# Fitting a nanobody to a gluconate 2-dehydrogenase subunit 3 family protein

A tyrosine sits just beyond a run of methionines on one helix of our target, a gluconate 2-dehydrogenase subunit 3 family protein from a Deltaproteobacteria bacterium. Around this greasy stretch lie charged side chains and a proline-rich tail. Every structure and every effect on binding described here comes from a prediction model, not from measurement.

Target sequence: MFSEREKEILWGIMAPAMPGHPAQRAQFERALGEMAALLATADRSISLAVRLLLHLFDQSARLANWRMRPFARLSPKRQERYVVSWSRSRFYAKRMAIRSLMMLFMVHFYADPEVKSSLGFLERQSIPPWPEALR

Starting nanobody: QVQLVESGGALVQPGGSLRLSCAASGFTLFFAEPRWYRQAPGKEREWVAGMEGVLGITSYEDSVKGRFTISRDDARNTVYLQMNSLKPEDTAVYYCNVRYRGDYWGQGTQVTVSS

Backbone model:
């Protein structure tokens, strides 16, 4: 259902929000498949709106950098900054669009039994080491 | 650069309340997983409360469940720990931790519950 370009746009959006994963692409792909399956049973207009939003978000990034590169072609650091800029935009539509898209994905991501186990595991395993700066 | 600054620690009587704050700078809490830890004198650091970043799912250590509430204000980029019905065993240095590509720690704020 999602094209390779759409997957890369979503990967760039969601990578910073998938904690405890060294960019586990397989878990991302599984969650994306569940999201796509849900959208296939929903109103067609919702599926279309999600896909158009992804491409709008991708191309609009060209206006935010001097090389006129789309979001999917930005470095991870620049991708993160661009996502944050939408989440803090003065325009309500931008804030809601990015938040809704991320929440829609994260519902499926946290529904994965392996990820659910990691959430509890992260709490118990991750008494994180004291940072070097605090010694 | 990323910085976490805790505040709100104080001396309170048993049964009292405190609100701890952890102000983040250099990144947005939007993606982050904020957590609170505490360390009492002579004891190991222990997890107190945590929040999943995007969905906002909260979780608590059993001994504080129902008494402590983790929350955040994305506009102020600040995490809170509301502590009610405080007990002497809650006496500790409270640390804010935020997971965001790695783990970041504040310097801690002292909470003392004593009659």
């Amino acid at each position: 259902m999602f094209s390779e370009r759409e997957k890369e746009i979503l990967w760039g959006i969601m990578a910073p929000a998938m904690p405890g994963h060294p960019a586990q692409r397989a878990q991302f792909e599984r969650a994306l498949g569940e999201m796509a399956a849900l959208l296939a049973t929903a109103d067609r207009s919702i599926s279309l709106a999600v896909r158009l939003l992804l491409h709008l978000f991708d191309q609009s990034a060209r206006l935010a950098n001097w090389r006129m590169r789309p979001f999917a072609r930005l470095s991870p650091k620049r991708q993160e900054r661009y996502v944050v800029s939408w989440s803090r935009s003065r325009f309500y539509a931008k804030r809601m669009a990015i938040r809704s898209l991320m929440m829609l994905f994260m519902v499926h991501f946290y529904a994965d039994p392996e990820v659910k186990s990691s959430l509890g595991f992260l709490e118990r395993q991750s008494i994180p080491p004291w940072p070097e700066a605090l010694r | 650069q990323v910085q976490l600054v805790e505040s709100g620690g104080a001396l309170v009587q048993p049964g009292g309340s405190l609100r701890l704050s952890c102000a983040a700078s250099g990144f947005t809490l939007f993606f982050a997983e904020p957590r609170w830890y505490r360390q009492a004198p002579g004891k190991e650091r222990e997890w107190v409360a945590g929040m999943e970043g995007v969905l906002g799912i909260t979780s608590y250590e059993d001994s504080v469940k129902g008494r402590f509430t983790i929350s955040r204000d994305d506009a102020r980029n600040t995490v809170y720990l509301q502590m009610n019905s405080l007990k002497p065993e809650d006496t500790a240095v409270y640390y804010c931790n935020v997971r965001y590509r790695g783990d970041y720690w504040g310097q801690g704020t002292q909470v003392t519950v004593s009659s």

Numbering runs sequentially along each chain rather than by an antibody scheme. Each mutant changes nanobody residues in the baseline, the best design so far.

## Glu33Lys, Val54Phe, Asp103Glu

Glu33 in CDR1 rests on the target's Pro19, Val54 in CDR2 on its Met102 and Met106, and Asp103 in CDR3 on its Pro128. The mutant ranks lower. With no reliable pose to inspect, the charge reversal and added bulk are only suspects.

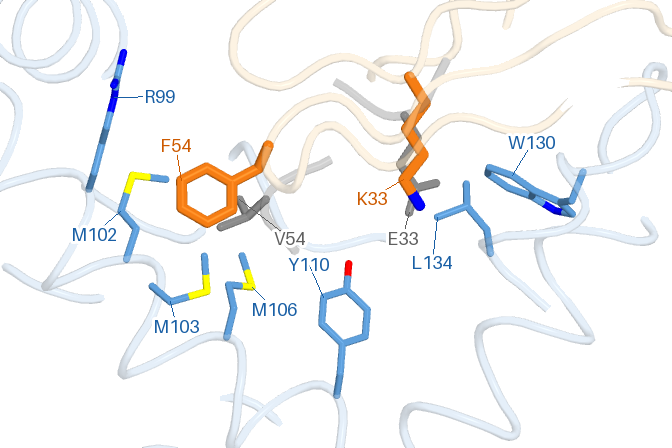
Val54Phe and Glu33Lys with target Met102, Met106 and Tyr110; old side chains are gray, new ones orange and target residues blue. The close-ups each come from a single predicted structure, whose polar contacts are dashed; the discussion ignores those that don't recur across predictions.

## Arg35Thr, Glu52Gln, Val54Glu, Asp103Tyr

Arg35 grazes the target's tail, Glu52 hydrogen-bonds to its Tyr110, and Val54 and Asp103 sit as before. Predicted affinity is lower, and the binding position is uncertain. A charge at 54 may suit the target's methionines poorly.

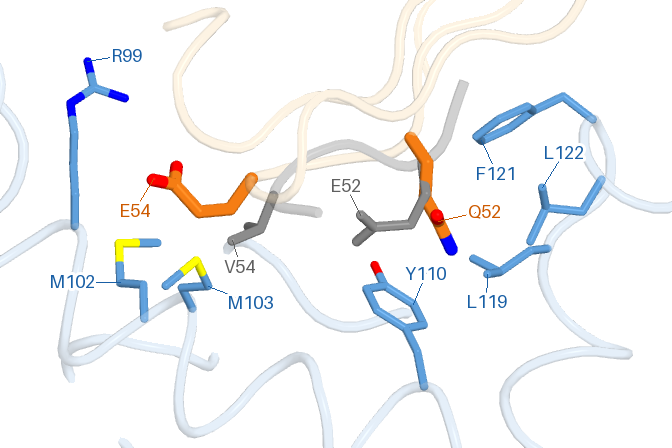
Val54Glu and Glu52Gln with target Met102, Met103 and Tyr110.

## Phe30Tyr, Phe31Met, Glu52Asp, Tyr100Phe

Phe30 lies against target Ser87, Arg99 and Met102, and Phe31 in a patch including Pro16, Val83 and Val84. Glu52 and Tyr100 hydrogen-bond to target Tyr110 and Glu80, respectively. This combination ranks far lower and yields no trustworthy pose. Shortening the acid and deleting Tyr100's hydroxyl could endanger both bonds.

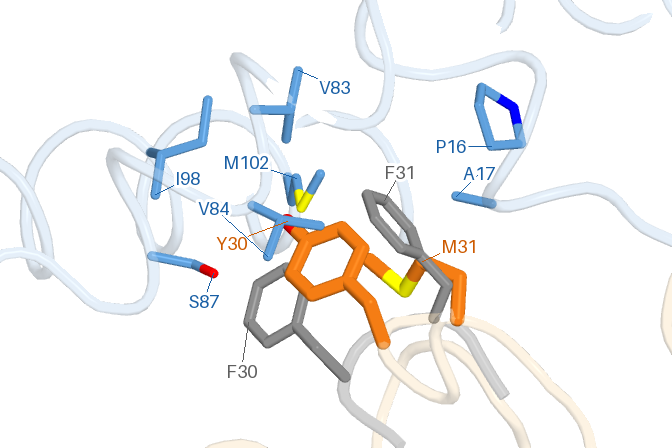
Phe31Met and Phe30Tyr with target Pro16, Val84 and Met102.

## Phe30Tyr, Arg99Pro, Tyr100Leu, Arg101Lys

Phe30's change recurs alongside three in CDR3, where the nanobody's Arg99 brushes the target's tail while Tyr100 and Arg101 hold target Glu80. Predicted affinity is far lower. The model cannot place the mutant confidently, though proline plausibly distorts the loop.

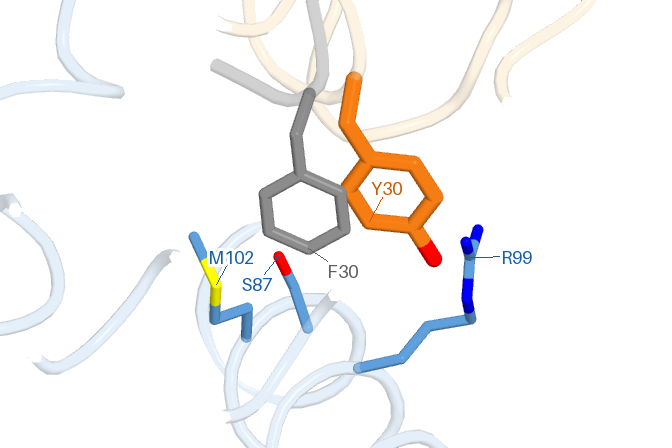
Phe30Tyr, laid onto the baseline's pose, with target Ser87, Arg99 and Met102.

## Phe31Ile, Val54Ala, Ser59Thr

Phe31 and Val54 both touch target Met102, while Ser59 hydrogen-bonds to target Glu123. The result ranks far lower, with no dependable pose. Shrinking two nonpolar side chains together may leave too little packing.

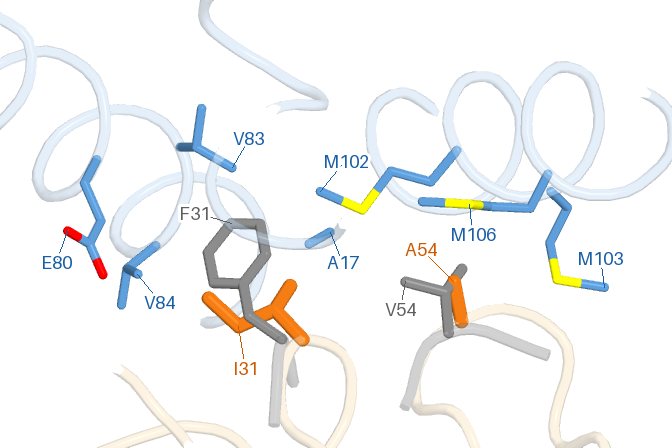
Phe31Ile and Val54Ala with target Val84, Met102 and Met106.

## Thr28Glu, Arg35Phe, Gly53Ala, Ser59Arg

Thr28 touches target Val84, Arg35 skims the tail, Gly53 has no steady partner, and Ser59 bonds to target Glu123. Predicted affinity is higher, and all four changes enter the baseline.

Glu28 forms a salt bridge with target Arg88, while Phe35 and Arg59 lean on target Phe121. Ala53's backbone and Glu33 now hydrogen-bond to target Tyr110. Together these probably outweigh Asp74's lost bridge to the target's Arg99.

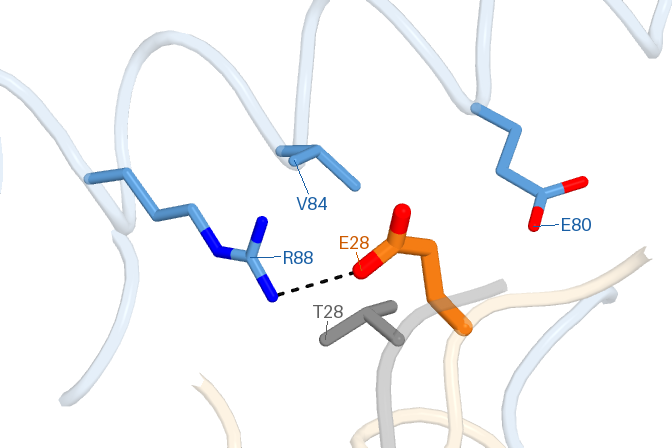
Thr28Glu with target Glu80, Val84 and Arg88.

## Glu52Asp, Leu55Gly, Asn97Ser, Arg101Lys

Glu52 rests on target Tyr110, and Leu55 covers target Met103, Met106 and Val107. Asn97 grazes the target's Pro128, and Arg101 pairs with its Glu80. The mutant ranks lower. Asp52 and Lys101 keep their partners in a shifted pose, but Gly55 and Ser97 have none. Uncovering leucine's hydrophobic patch seems the likeliest cost.

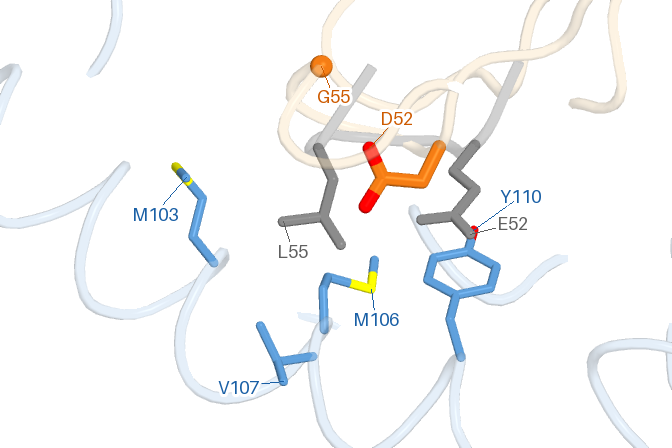
Leu55Gly and Glu52Asp with target Met103, Met106, Val107 and Tyr110.

## Phe31Leu, Arg101Thr

Phe31 spreads across the target's Pro16, Ala17, Glu80, Val83, Val84 and Met102, and Arg101 bridges to that same Glu80. The pair ranks higher and becomes the baseline.

Leu31 touches only target Glu80, and Thr101 nothing steadily. Elsewhere, Glu33 regains target Pro19 and Asp74 recovers its salt bridge. A smaller residue at 31 might let the nanobody settle differently, but the contacts offer no clear explanation.

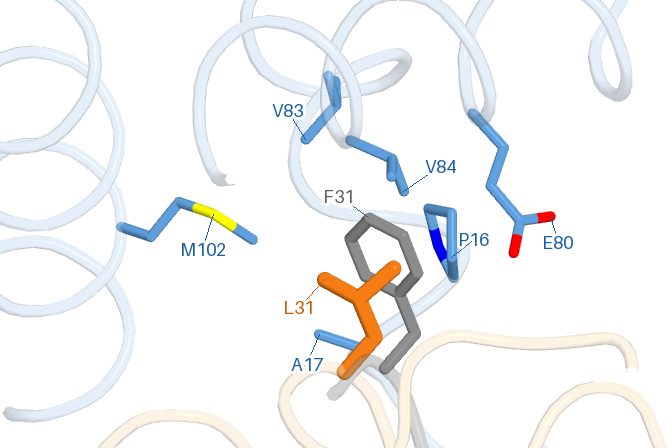
Phe31Leu with target Pro16, Glu80, Val84 and Met102.

## Phe30His, Glu33Arg, Met51Leu

Phe30 sits on the target's Arg99 and Met102, Glu33 hydrogen-bonds to its Tyr110, and Met51 brushes its Phe121. Predicted affinity is far lower, and no convincing pose emerges. Arginine cannot accept a hydrogen bond as glutamate does, which may contribute.

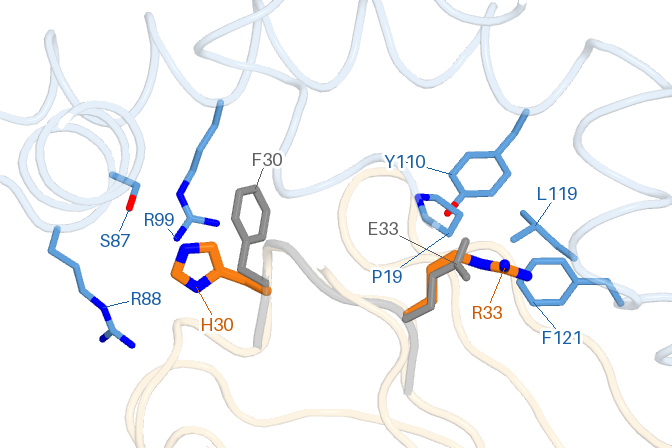
Glu33Arg and Phe30His, laid onto the baseline's pose, with target Pro19, Arg99 and Tyr110.

## Leu55Phe, Asn97Ser

Leu55 covers target Met103, Met106 and Val107, whereas Asn97 hardly reaches the tail. This mutant ranks far lower and lacks a reliable pose. A rigid ring may fit that patch poorly, although Asn97Ser could share the blame.

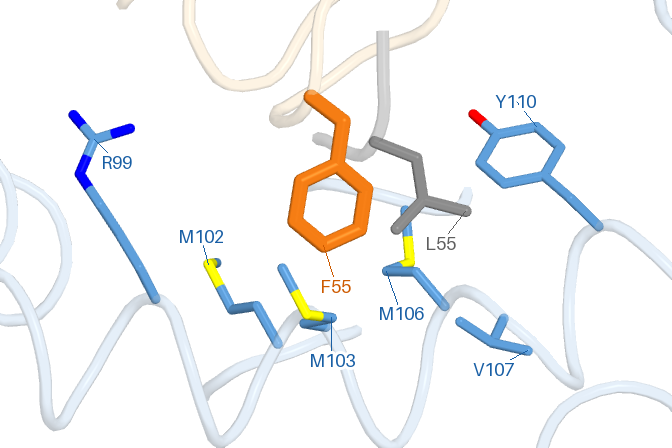
Leu55Phe with target Met103, Met106 and Val107.

## Glu33Gln, Arg99Thr

Glu33 bonds to target Tyr110 amid Pro19, Leu119 and Phe121. The nanobody's Arg99 hydrogen-bonds to the backbone of target Ser118. Predicted affinity is far lower. Gln33 only grazes Tyr110 and Thr99 rests on target Pro19, so the two lost hydrogen bonds are a likely cause.

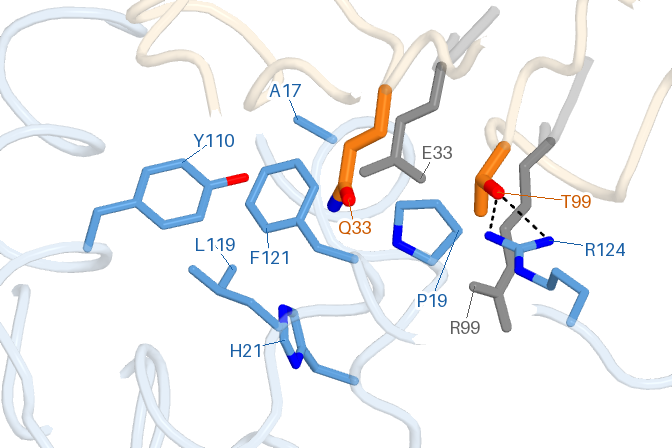
Glu33Gln and Arg99Thr with target Pro19, Tyr110 and Leu119.

## Phe35Arg, Thr101Arg, Asp103Asn

Phe35 leans on target Phe121, Thr101 has no steady contact, and Asp103 touches target Pro128. The mutant ranks higher, and all three changes carry forward.

The pose shifts, leaving Arg35 and Asn103 with only glancing contacts. Arg101 recovers its bridge to target Glu80, and Arg59 gains one to target Glu123. These charge pairs probably help.

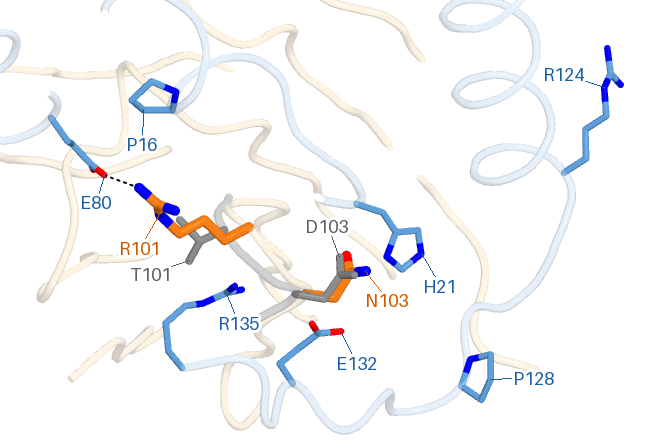
Thr101Arg and Asp103Asn with target Glu80 and Pro128.

## Leu31Phe, Glu33Asp, Arg59Ser, Asn103Asp

Leu31 touches the target's Glu80, Glu33 bonds to its Tyr110, Arg59 bridges to its Glu123, and Asn103 skims its Trp130. Predicted affinity is far lower.

In a shifted pose, Phe31 refills its old patch and Asp103 returns to target Pro128. Asp33 and Ser59, perhaps too short, lose their partners, and Ala53's hydrogen bond and Asp74's bridge disappear. The extra packing apparently cannot compensate.

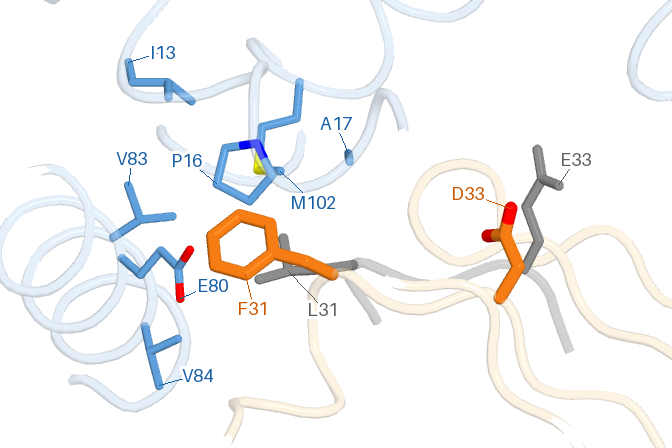
Leu31Phe and Glu33Asp with target Pro16, Glu80 and Val84.

## Leu31Phe, Pro34Leu, Glu52Pro, Ala53Pro

Leu31 touches target Glu80, Pro34 has no steady partner, and Glu52 and Ala53 meet target Tyr110. The set ranks far lower.

Phe31 again spreads out, Leu34 stays unengaged, and both prolines touch Tyr110, but Ala53's backbone hydrogen bond is gone. The pose moves and Val54 leaves target Met106, suggesting that consecutive prolines may misshape CDR2.

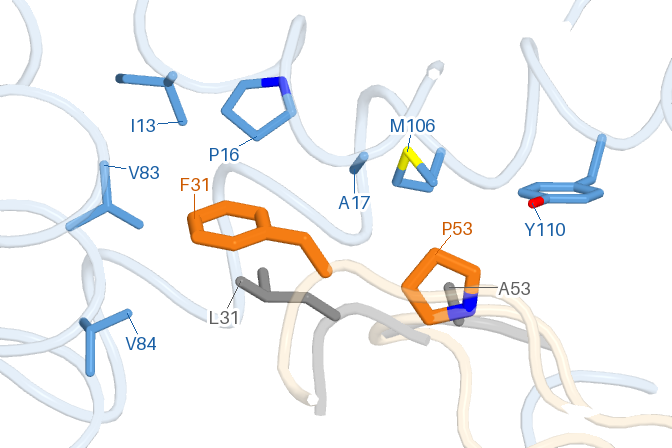
Leu31Phe and Ala53Pro with target Pro16, Val84 and Tyr110.

## Glu52Tyr, Tyr100Phe

Glu52 rests on the target's Tyr110, and Tyr100 hydrogen-bonds to its Glu80. Predicted affinity is lower. Tyr52 adds target Leu119 and Phe100 adds target Pro16, but the hydrogen bond goes, and Phe30 and Leu31 lose packing. The missing hydroxyl may be part of the cost.

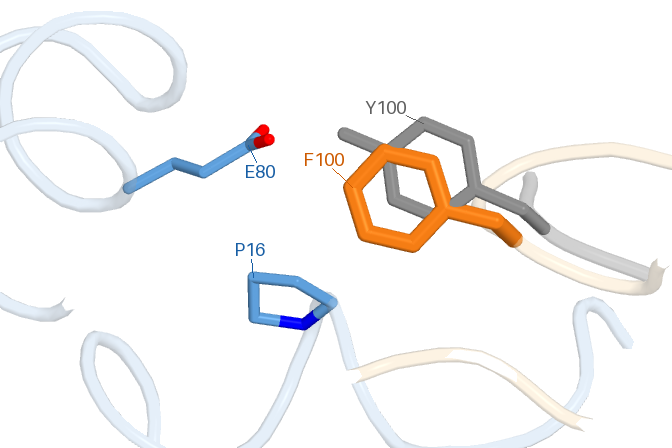
Tyr100Phe with target Pro16 and Glu80.

## Glu28Asp, Leu55Asp

Glu28 pairs with target Arg88, and Leu55 covers its hydrophobic patch. The mutant ranks far lower. As the pose shifts, Asp28 bridges to the target's Arg99 instead, Asp55 scarcely makes contact, and Ala53 loses its hydrogen bond. A short, charged side chain is probably a poor match for methionine and valine.

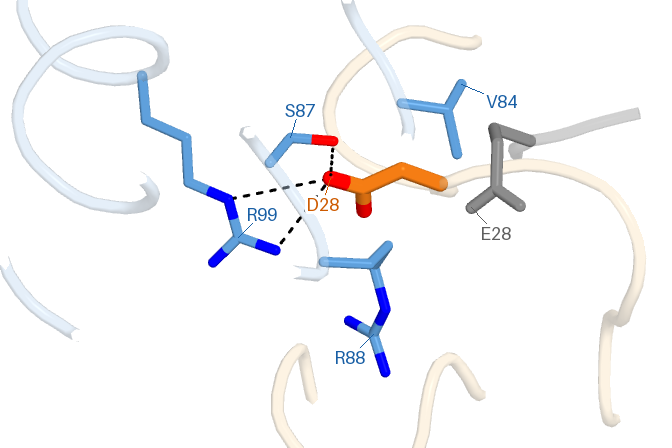
Glu28Asp with target Val84, Ser87, Arg88 and Arg99.

## What this target wants

The best design is the mutant made by Phe35Arg, Thr101Arg and Asp103Asn. It ranks far higher than the start and has a confidently predicted interface. Its net changes are Thr28Glu, Phe31Leu, Gly53Ala, Ser59Arg and Asp103Asn.

Final nanobody: QVQLVESGGALVQPGGSLRLSCAASGFELFLAEPRWYRQAPGKEREWVAGMEAVLGITRYEDSVKGRFTISRDDARNTVYLQMNSLKPEDTAVYYCNVRYRGNYWGQGTQVTVSS

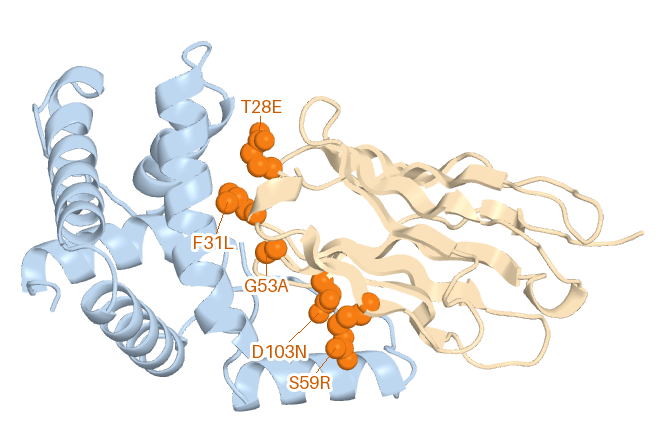
The final complex, with the target pale blue, the nanobody pale orange and side chains that differ from the start as orange spheres.

Every mutant combines changes, so individual preferences are inferences. The predictions favor a nonpolar core, with Phe30, Val54 and Leu55 covering the target's Met102, Met103, Met106 and Val107. Target Tyr110 is best served by Glu33 and Ala53's backbone as hydrogen-bond partners, with Glu52 alongside.

Around that core, they favor complementary charges: Glu28 for target Arg88, Asp74 for target Arg99, and Arg59 for target Glu123. Target Glu80 takes Tyr100's hydroxyl and Arg101, though one improved mutant does without that arginine. At 31, leucine appears in better-ranked designs than phenylalanine despite touching less.

The predictions argue against charging or resizing 54 and 55, replacing Glu33, removing Tyr100's hydroxyl, and putting prolines at 52 and 53.